The starting design, a 64-residue helical minibinder, sat with its first and third helices against its target, a cupin domain-containing protein from Actinomycetes. All structures and changes in binding described here were computed, and none was checked by measurement.

Target sequence: MNIEPTISTVKNPPEQFAGDVWVDPIAAPHEADQRMTAALVRFAPGARTAWHSHARGQYLRVTAGVARFGDRDGTIIEVHPGQTLYTPPGQDHWHAAAPGCFMEHIALLESADDPADTTTWKEHITDDEYEGRRP

Starting binder sequence: MRKVSESELYRAYFLWVMQGSPAAEEAFVSAFEIYASEPENRDSELVRGMRKQYERAKKRVEAR

Co-folded model of the target and the binder:
Amino acid sequence: MNIEPTISTVKNPPEQFAGDVWVDPIAAPHEADQRMTAALVRFAPGARTAWHSHARGQYLRVTAGVARFGDRDGTIIEVHPGQTLYTPPGQDHWHAAAPGCFMEHIALLESADDPADTTTWKEHITDDEYEGRRP
Amino acid sequence: MRKVSESELYRAYFLWVMQGSPAAEEAFVSAFEIYASEPENRDSELVRGMRKQYERAKKRVEAR
């Protein structure tokens, strides 16, 4: 058994995130048959992801602040520290800090067989989508 | 000669998985090649474990 190597914090790219979001890698596979990928993700107030999906789904454990997650049906779920959201494979969704709040969550997912297929990024969410405002 | 540490290779792999971009893929391919070129790393479990993914990524990078 070993302590995992320290991996530098990543500031997430503006193509995939609006506002300030930082990622600390927690775990990656050590063996060819392992697919576990984990990270701590920190959102500044008002920060949010673009629409995206994961080929093998994702668990999102909120650890601090107040989270907001949305889907293409216009459902928004508020999630609090100690709660875990599950997104099934292929479901388009977004993550955000709730208005006026910061947010941290652990992301747990499996990589696809080809890592290039693991995460599919799409367009940024609109302010109306973030706020739950529908025409 | 630039070396790539185990943690730098993991970081490149992680970013490739999460971002899925051509740039992240190219960075992973480069990091893997440098890491695996060192004699102490060439036959490591990490290199063997990532070889299949590397070969797929390398083919895409060369096709661009």

The binder's first helix laid Tyr13, Phe14, Trp16, Val17 and Met18 across largely nonpolar target strands and loops. Its third helix brought Gln53, Arg56 and Arg60 to the target's acidic stretch around Asp113 and Asp114. Each design was made from, and compared with, the best so far, called the template.

The first design carried p.Arg11Leu/p.Glu25Phe. Binder Arg11 had rested on target Ile7, while Glu25, in the binder's second helix, had grazed target Ala116. The change was predicted to hurt binding. No reliable bound arrangement emerged, so contacts could not explain the loss or assign it to either substitution.

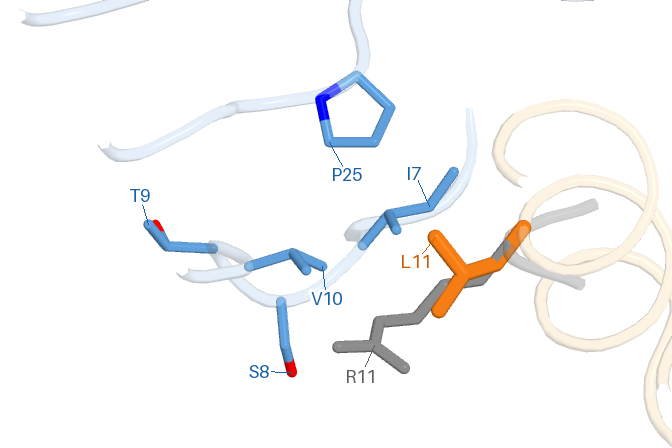
The p.Arg11Leu site is shown with the old side chain in gray, the new in orange, and target Ile7, Ser8, Val10 and Pro25 in blue. These views use one predicted model apiece and draw its polar contacts as dashes; the text goes by what most predictions agree on, which may be fewer bonds.

In p.Arg11Lys/p.Gly49Ala, the arginine on target Ile7 was replaced along with a third-helix glycine that had scarcely reached target Ala32. The computed effect on binding was strongly favorable, and this became the template. Binder Lys11 touched target Ile7 and Val10 and hydrogen-bonded to target Ser8, while binder Ala49 settled against target His30 and Glu31. Alanine also favors a helix more than glycine does, so either substitution could have contributed.

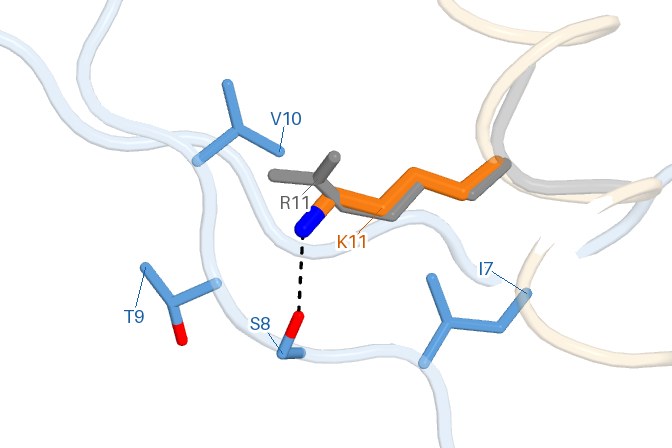
The p.Arg11Lys site is shown with target Ile7, Ser8, Thr9 and Val10.

The substitution p.Tyr13Gln exchanged a first-helix ring that had lain against target Pro29 and Pro115. This variant was expected to lose much of its affinity. Glutamine only brushed target Ala28 and Pro29, probably because a flexible amide could not match the broad face that an aromatic ring offers to prolines.

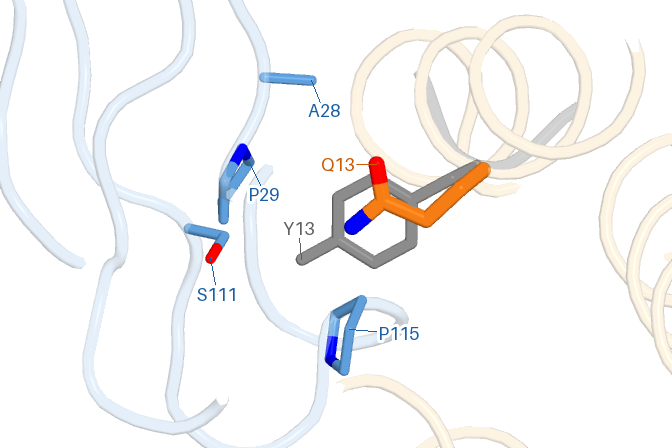
The p.Tyr13Gln site is shown with target Ala28, Pro29, Ser111 and Pro115.

With p.Arg56Lys, the change fell on an arginine that had hydrogen-bonded to the backbone of target Asp113 and leaned on target Asp114. Predicted binding was about unchanged, and the template kept its arginine. Lysine made the same contacts, suggesting that either long, positive side chain could serve in this setting.

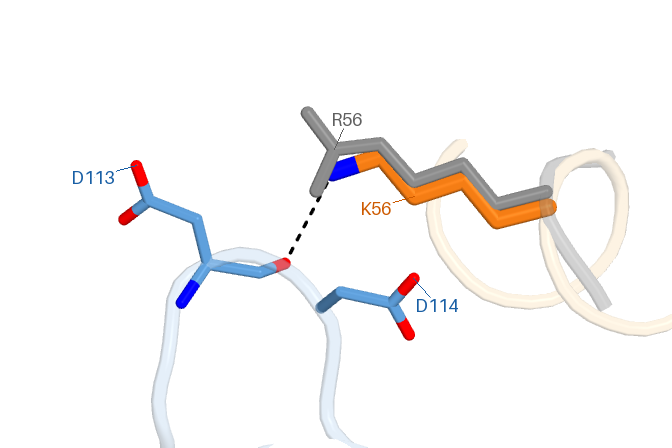
The p.Arg56Lys site is shown with target Asp113 and Asp114.

The design p.Gln19Glu/p.Ala49Arg altered a glutamine that had met target Gln16 through packing and a backbone hydrogen bond, and the alanine beside target His30 and Glu31. The change was predicted to hurt binding severely. Binder Arg49 formed a salt bridge with target Glu4 and hydrogen bonds to target Ala28, Pro29 and His30, but binder Glu19 made only glancing contacts. The binder had shifted, and its Tyr10, Lys11 and Leu15 all lost interactions, which apparently outweighed the new bonds.

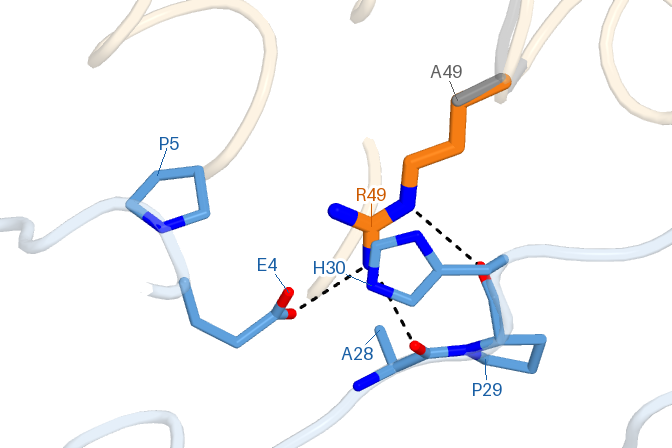
The p.Ala49Arg site is shown with target Glu4, Ala28, Pro29 and His30, the old binder laid onto the new pose.

Next, p.Ala49Arg alone replaced the methyl group beside target His30 and Glu31. Its modelled effect on binding was unfavorable, though less so than that of the pair. The arginine hydrogen-bonded to target His30, but binder Val17 and Met18 lost their backbone hydrogen bonds to target Thr119 and Trp121. Accommodating a long side chain here may have unsettled the first helix.

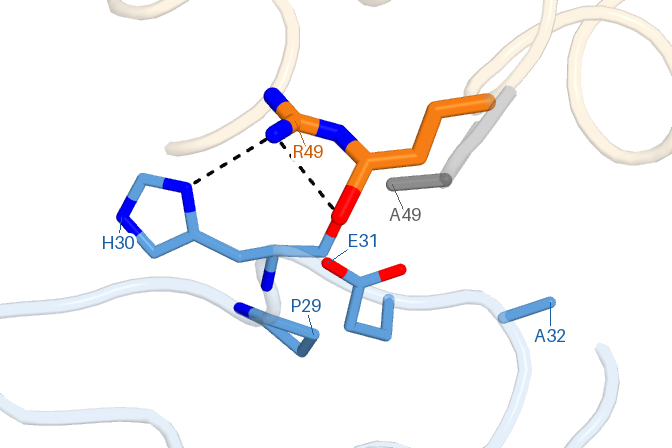
The p.Ala49Arg site is shown with target Pro29, His30, Glu31 and Ala32.

In p.Phe14Lys, lysine replaced a ring that had covered target Val23, Pro25, Thr37 and Ala39. The variant was expected to lose affinity sharply. It could not be placed on the target with confidence, plausibly because burying a charge on this largely nonpolar strand surface was too costly.

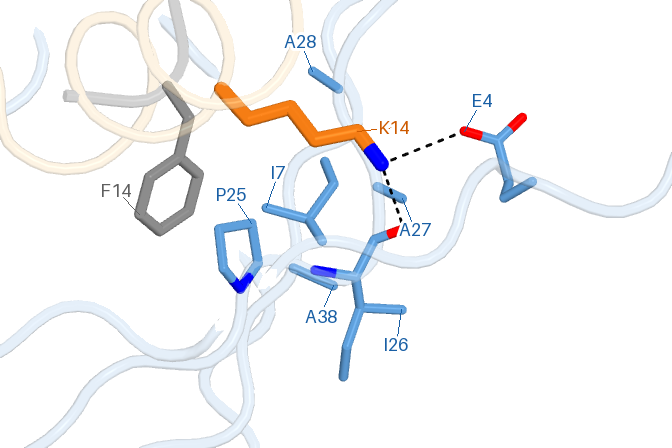
The p.Phe14Lys site is shown with target Ile7, Pro25, Ala27 and Ala28.

The substitution p.Gln53Asp changed a third-helix residue that had touched target Pro115 and hydrogen-bonded to the backbone of target Asp113. Predicted binding improved, and the design became the template. Aspartate kept the proline contact and traded the hydrogen bond for a salt bridge with target Arg35. Binder Arg56 also gained a salt bridge with target Asp113, although it now lay near the like charge of target Arg35. The new charge pairs were the likely source of the gain.

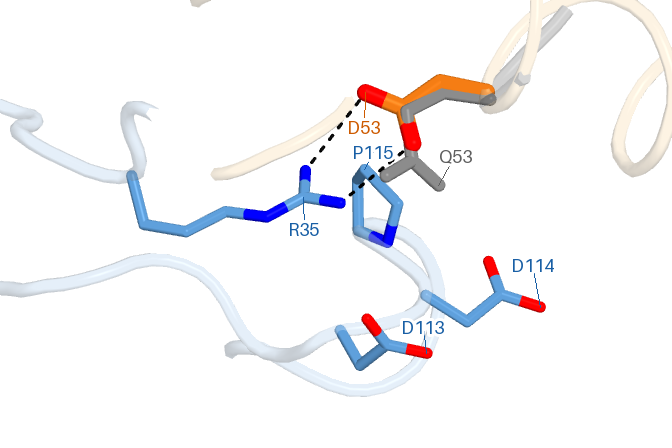
The p.Gln53Asp site is shown with target Arg35, Asp113, Asp114 and Pro115.

The design p.Trp16Tyr/p.Asp53Ala replaced the tryptophan on target Pro115 and Ala116, and the aspartate paired with target Arg35. The change was predicted to hurt binding greatly. Both new residues retained their predecessors' packing partners, but the salt bridge vanished, binder Tyr13 left target Pro115, and binder Val17 lost its bond to target Thr119. The missing charge probably mattered, although the smaller ring could have shared the blame.

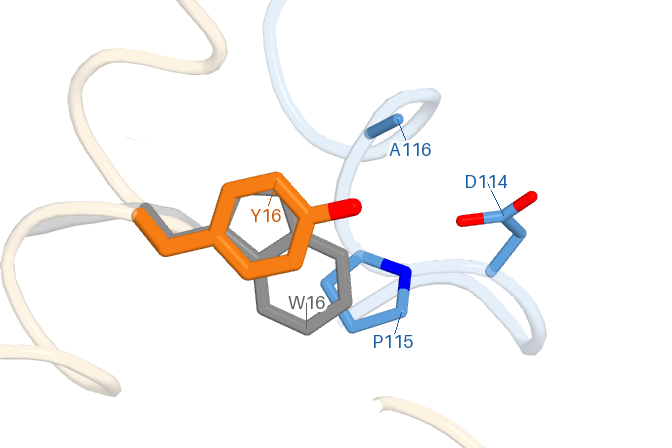
The p.Trp16Tyr site is shown with target Asp114, Pro115 and Ala116.

In p.Tyr10Asp/p.Lys11Glu, first-helix neighbors changed together. The tyrosine had touched target Pro5, Ile7 and Ala28 and hydrogen-bonded to target His30; the lysine had engaged target Ile7, Ser8 and Val10. The computed effect on binding was unfavorable. Binder Asp10 hardly reached target His30, binder Glu11 retained only target Ile7, and the backbone bonds of binder Val17 and Met18 were lost. Reduced packing and added negative charge near an acidic target were both plausible causes.

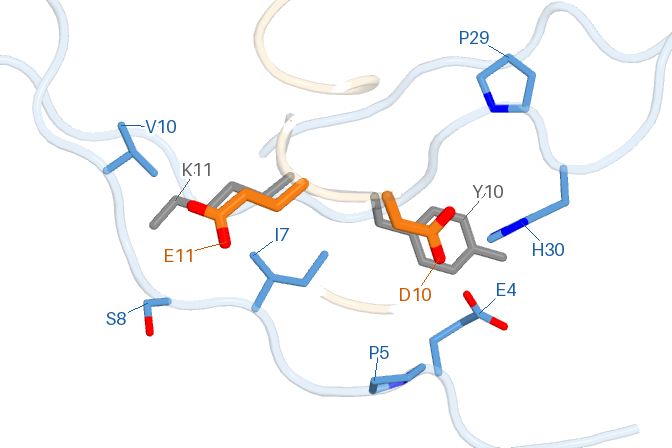
The p.Tyr10Asp/p.Lys11Glu sites are shown with target Pro5, Ile7, Ser8, Val10 and His30.

The pair p.Ala49Lys/p.Arg56Lys replaced the alanine against target His30 and Glu31 and the arginine against target Asp113 and Asp114. This variant was expected to lose a great deal of affinity. Binder Lys49 gained a salt bridge with target Glu31, but binder Lys56 lacked the bridge to target Asp113, and binder Tyr13 came away from target Pro29 and Pro115. The earlier single substitutions pointed toward bulk at position 49, although the arginine's salt bridge had formed since then and might also have counted.

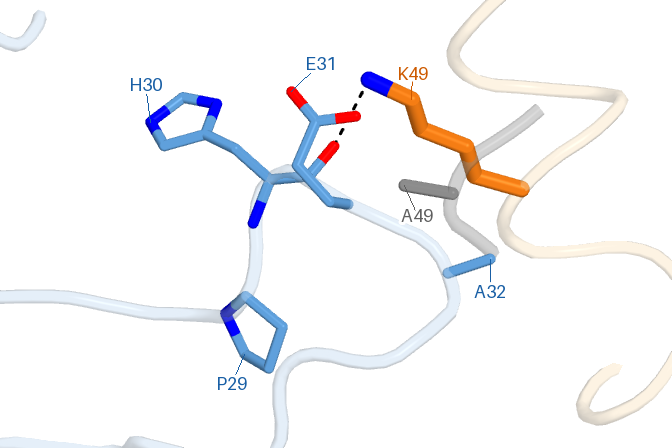
The p.Ala49Lys site is shown with target Pro29, His30, Glu31 and Ala32.

The design p.Tyr10Gln/p.Phe14Ile exchanged the tyrosine lying by target Pro5, Ile7, Ala28 and His30, and the phenylalanine over target Val23, Pro25, Thr37 and Ala39. Predicted binding improved relative to the template, and both substitutions were carried forward. Binder Gln10 hydrogen-bonded to target Glu4 and touched target Ala28, while binder Ile14 fitted against target Pro25, Ala27 and Ala28. Binder Tyr13 and Val17 now reached target Thr37, and the tyrosine hydrogen-bonded to target Ser111, although binder Arg56 lost its salt bridge. The smaller residues may have let the helix seat more closely, but neither could be credited alone.

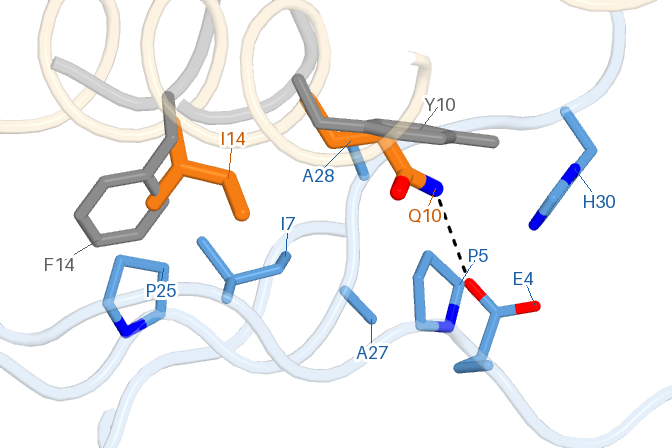
The p.Tyr10Gln/p.Phe14Ile sites are shown with target Glu4, Pro25, Ala27, Ala28 and His30.

With p.Arg60Trp, an indole replaced the third-helix charge that had paired with target Asp114. The change was predicted to hurt binding badly. No dependable pose was found, but tryptophan could not have supplied that salt bridge, which suggested that it was an important anchor.

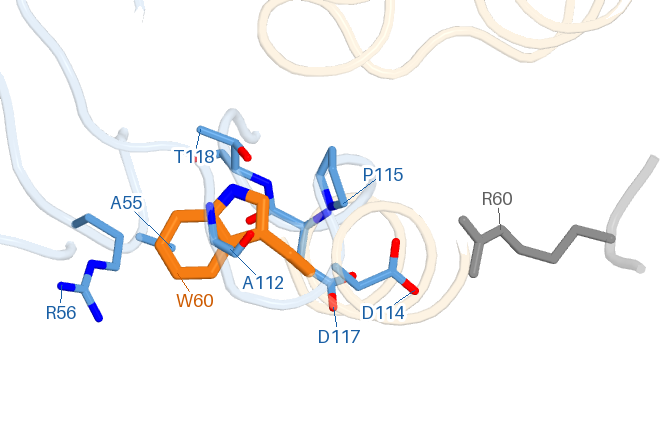
The p.Arg60Trp variant is laid onto the earlier design's pose, with target Asp114, Pro115, Asp117 and Thr118.

In p.Leu15Trp/p.Ala49Tyr, aromatic rings replaced the leucine on target Val10 and the alanine on target His30 and Glu31. The modelled effect on binding was strongly unfavorable. The binder's placement was uncertain, so crowding at either site remained a conjecture, though one consistent with the other large residues tried at position 49.

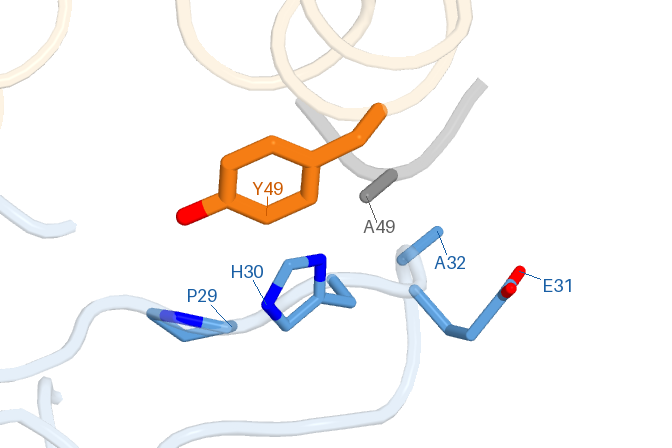
The p.Ala49Tyr site is shown with target Pro29, His30, Glu31 and Ala32.

The substitution p.Glu25Phe, now on its own, changed the second-helix glutamate that had skimmed target Ala116. The variant was expected to lose affinity markedly. Phenylalanine found no lasting partner on the target; binder Tyr13 left target Pro115, while binder Arg60 gained a salt bridge with target Asp117. These modest changes did not explain so large a loss.

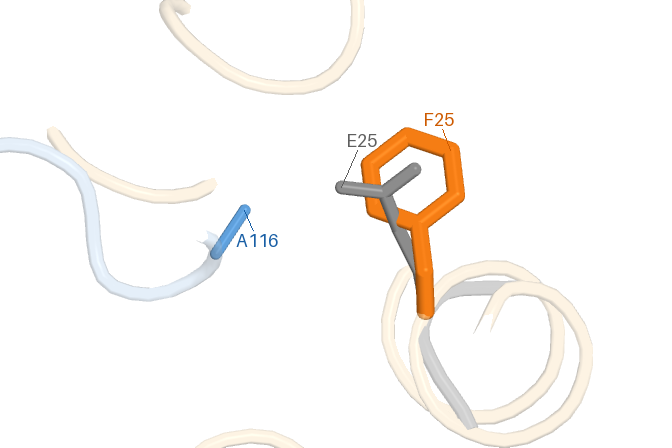
The p.Glu25Phe site is shown with target Ala116.

The design p.Tyr13Phe/p.Arg56Ala altered the tyrosine that had touched target Pro29, Thr37 and Pro115 and bonded to target Ser111, together with the arginine on target Asp113 and Asp114. Predicted binding was greatly weakened relative to the template. Neither new residue held a consistent contact, and binder Gln19 left target Pro13. Loss of the hydroxyl, the arginine or both may have loosened the interface.

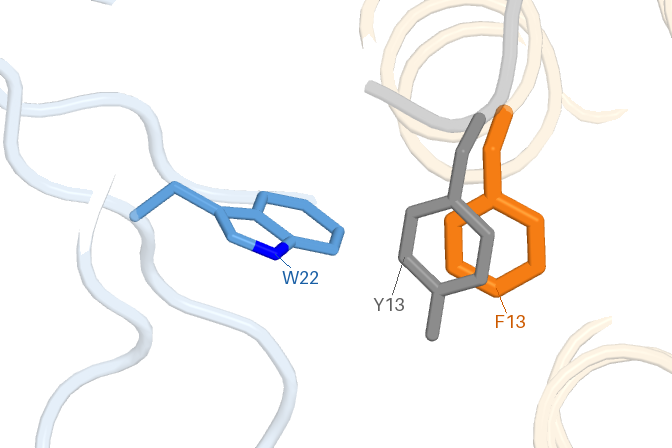
The p.Tyr13Phe site is shown with target Trp22, the old binder laid onto the new pose.

The best design overall therefore carried p.Tyr10Gln/p.Arg11Lys/p.Phe14Ile/p.Gly49Ala/p.Gln53Asp. It was predicted to bind far better than the starting design, with a confidently modelled interface.

Final binder sequence: MRKVSESELQKAYILWVMQGSPAAEEAFVSAFEIYASEPENRDSELVRAMRKDYERAKKRVEAR

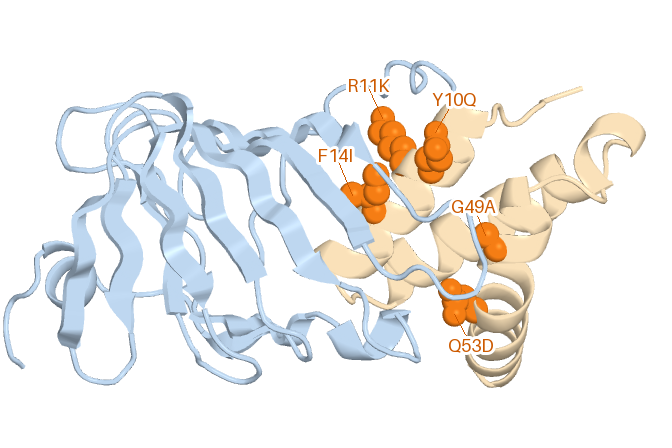
The whole final complex is shown with the target in pale blue, the binder in pale orange and the side chains that differ from the start as orange spheres.

Against this target, the predictions favored a first helix with an uncharged center: binder Tyr13 against target Pro29 and Pro115, and a nonpolar residue at binder position 14 over target Pro25. Binder Trp16, Val17 and Met18 extended that surface, though none was varied alone. Toward the target's amino-terminal loop, the preferred binder residues were Gln10, introduced with Ile14, and Lys11, introduced with Ala49. On the third helix, the predictions favored a small alanine at 49, aspartate at 53 facing target Arg35, and long positive side chains at 56 and 60 facing target Asp113 and Asp114. They disfavored designs with glutamine at binder position 13, lysine at 14, acids at both 10 and 11, phenylalanine at 25, tryptophan at 60, or a large residue at 49, even one that made new bonds of its own.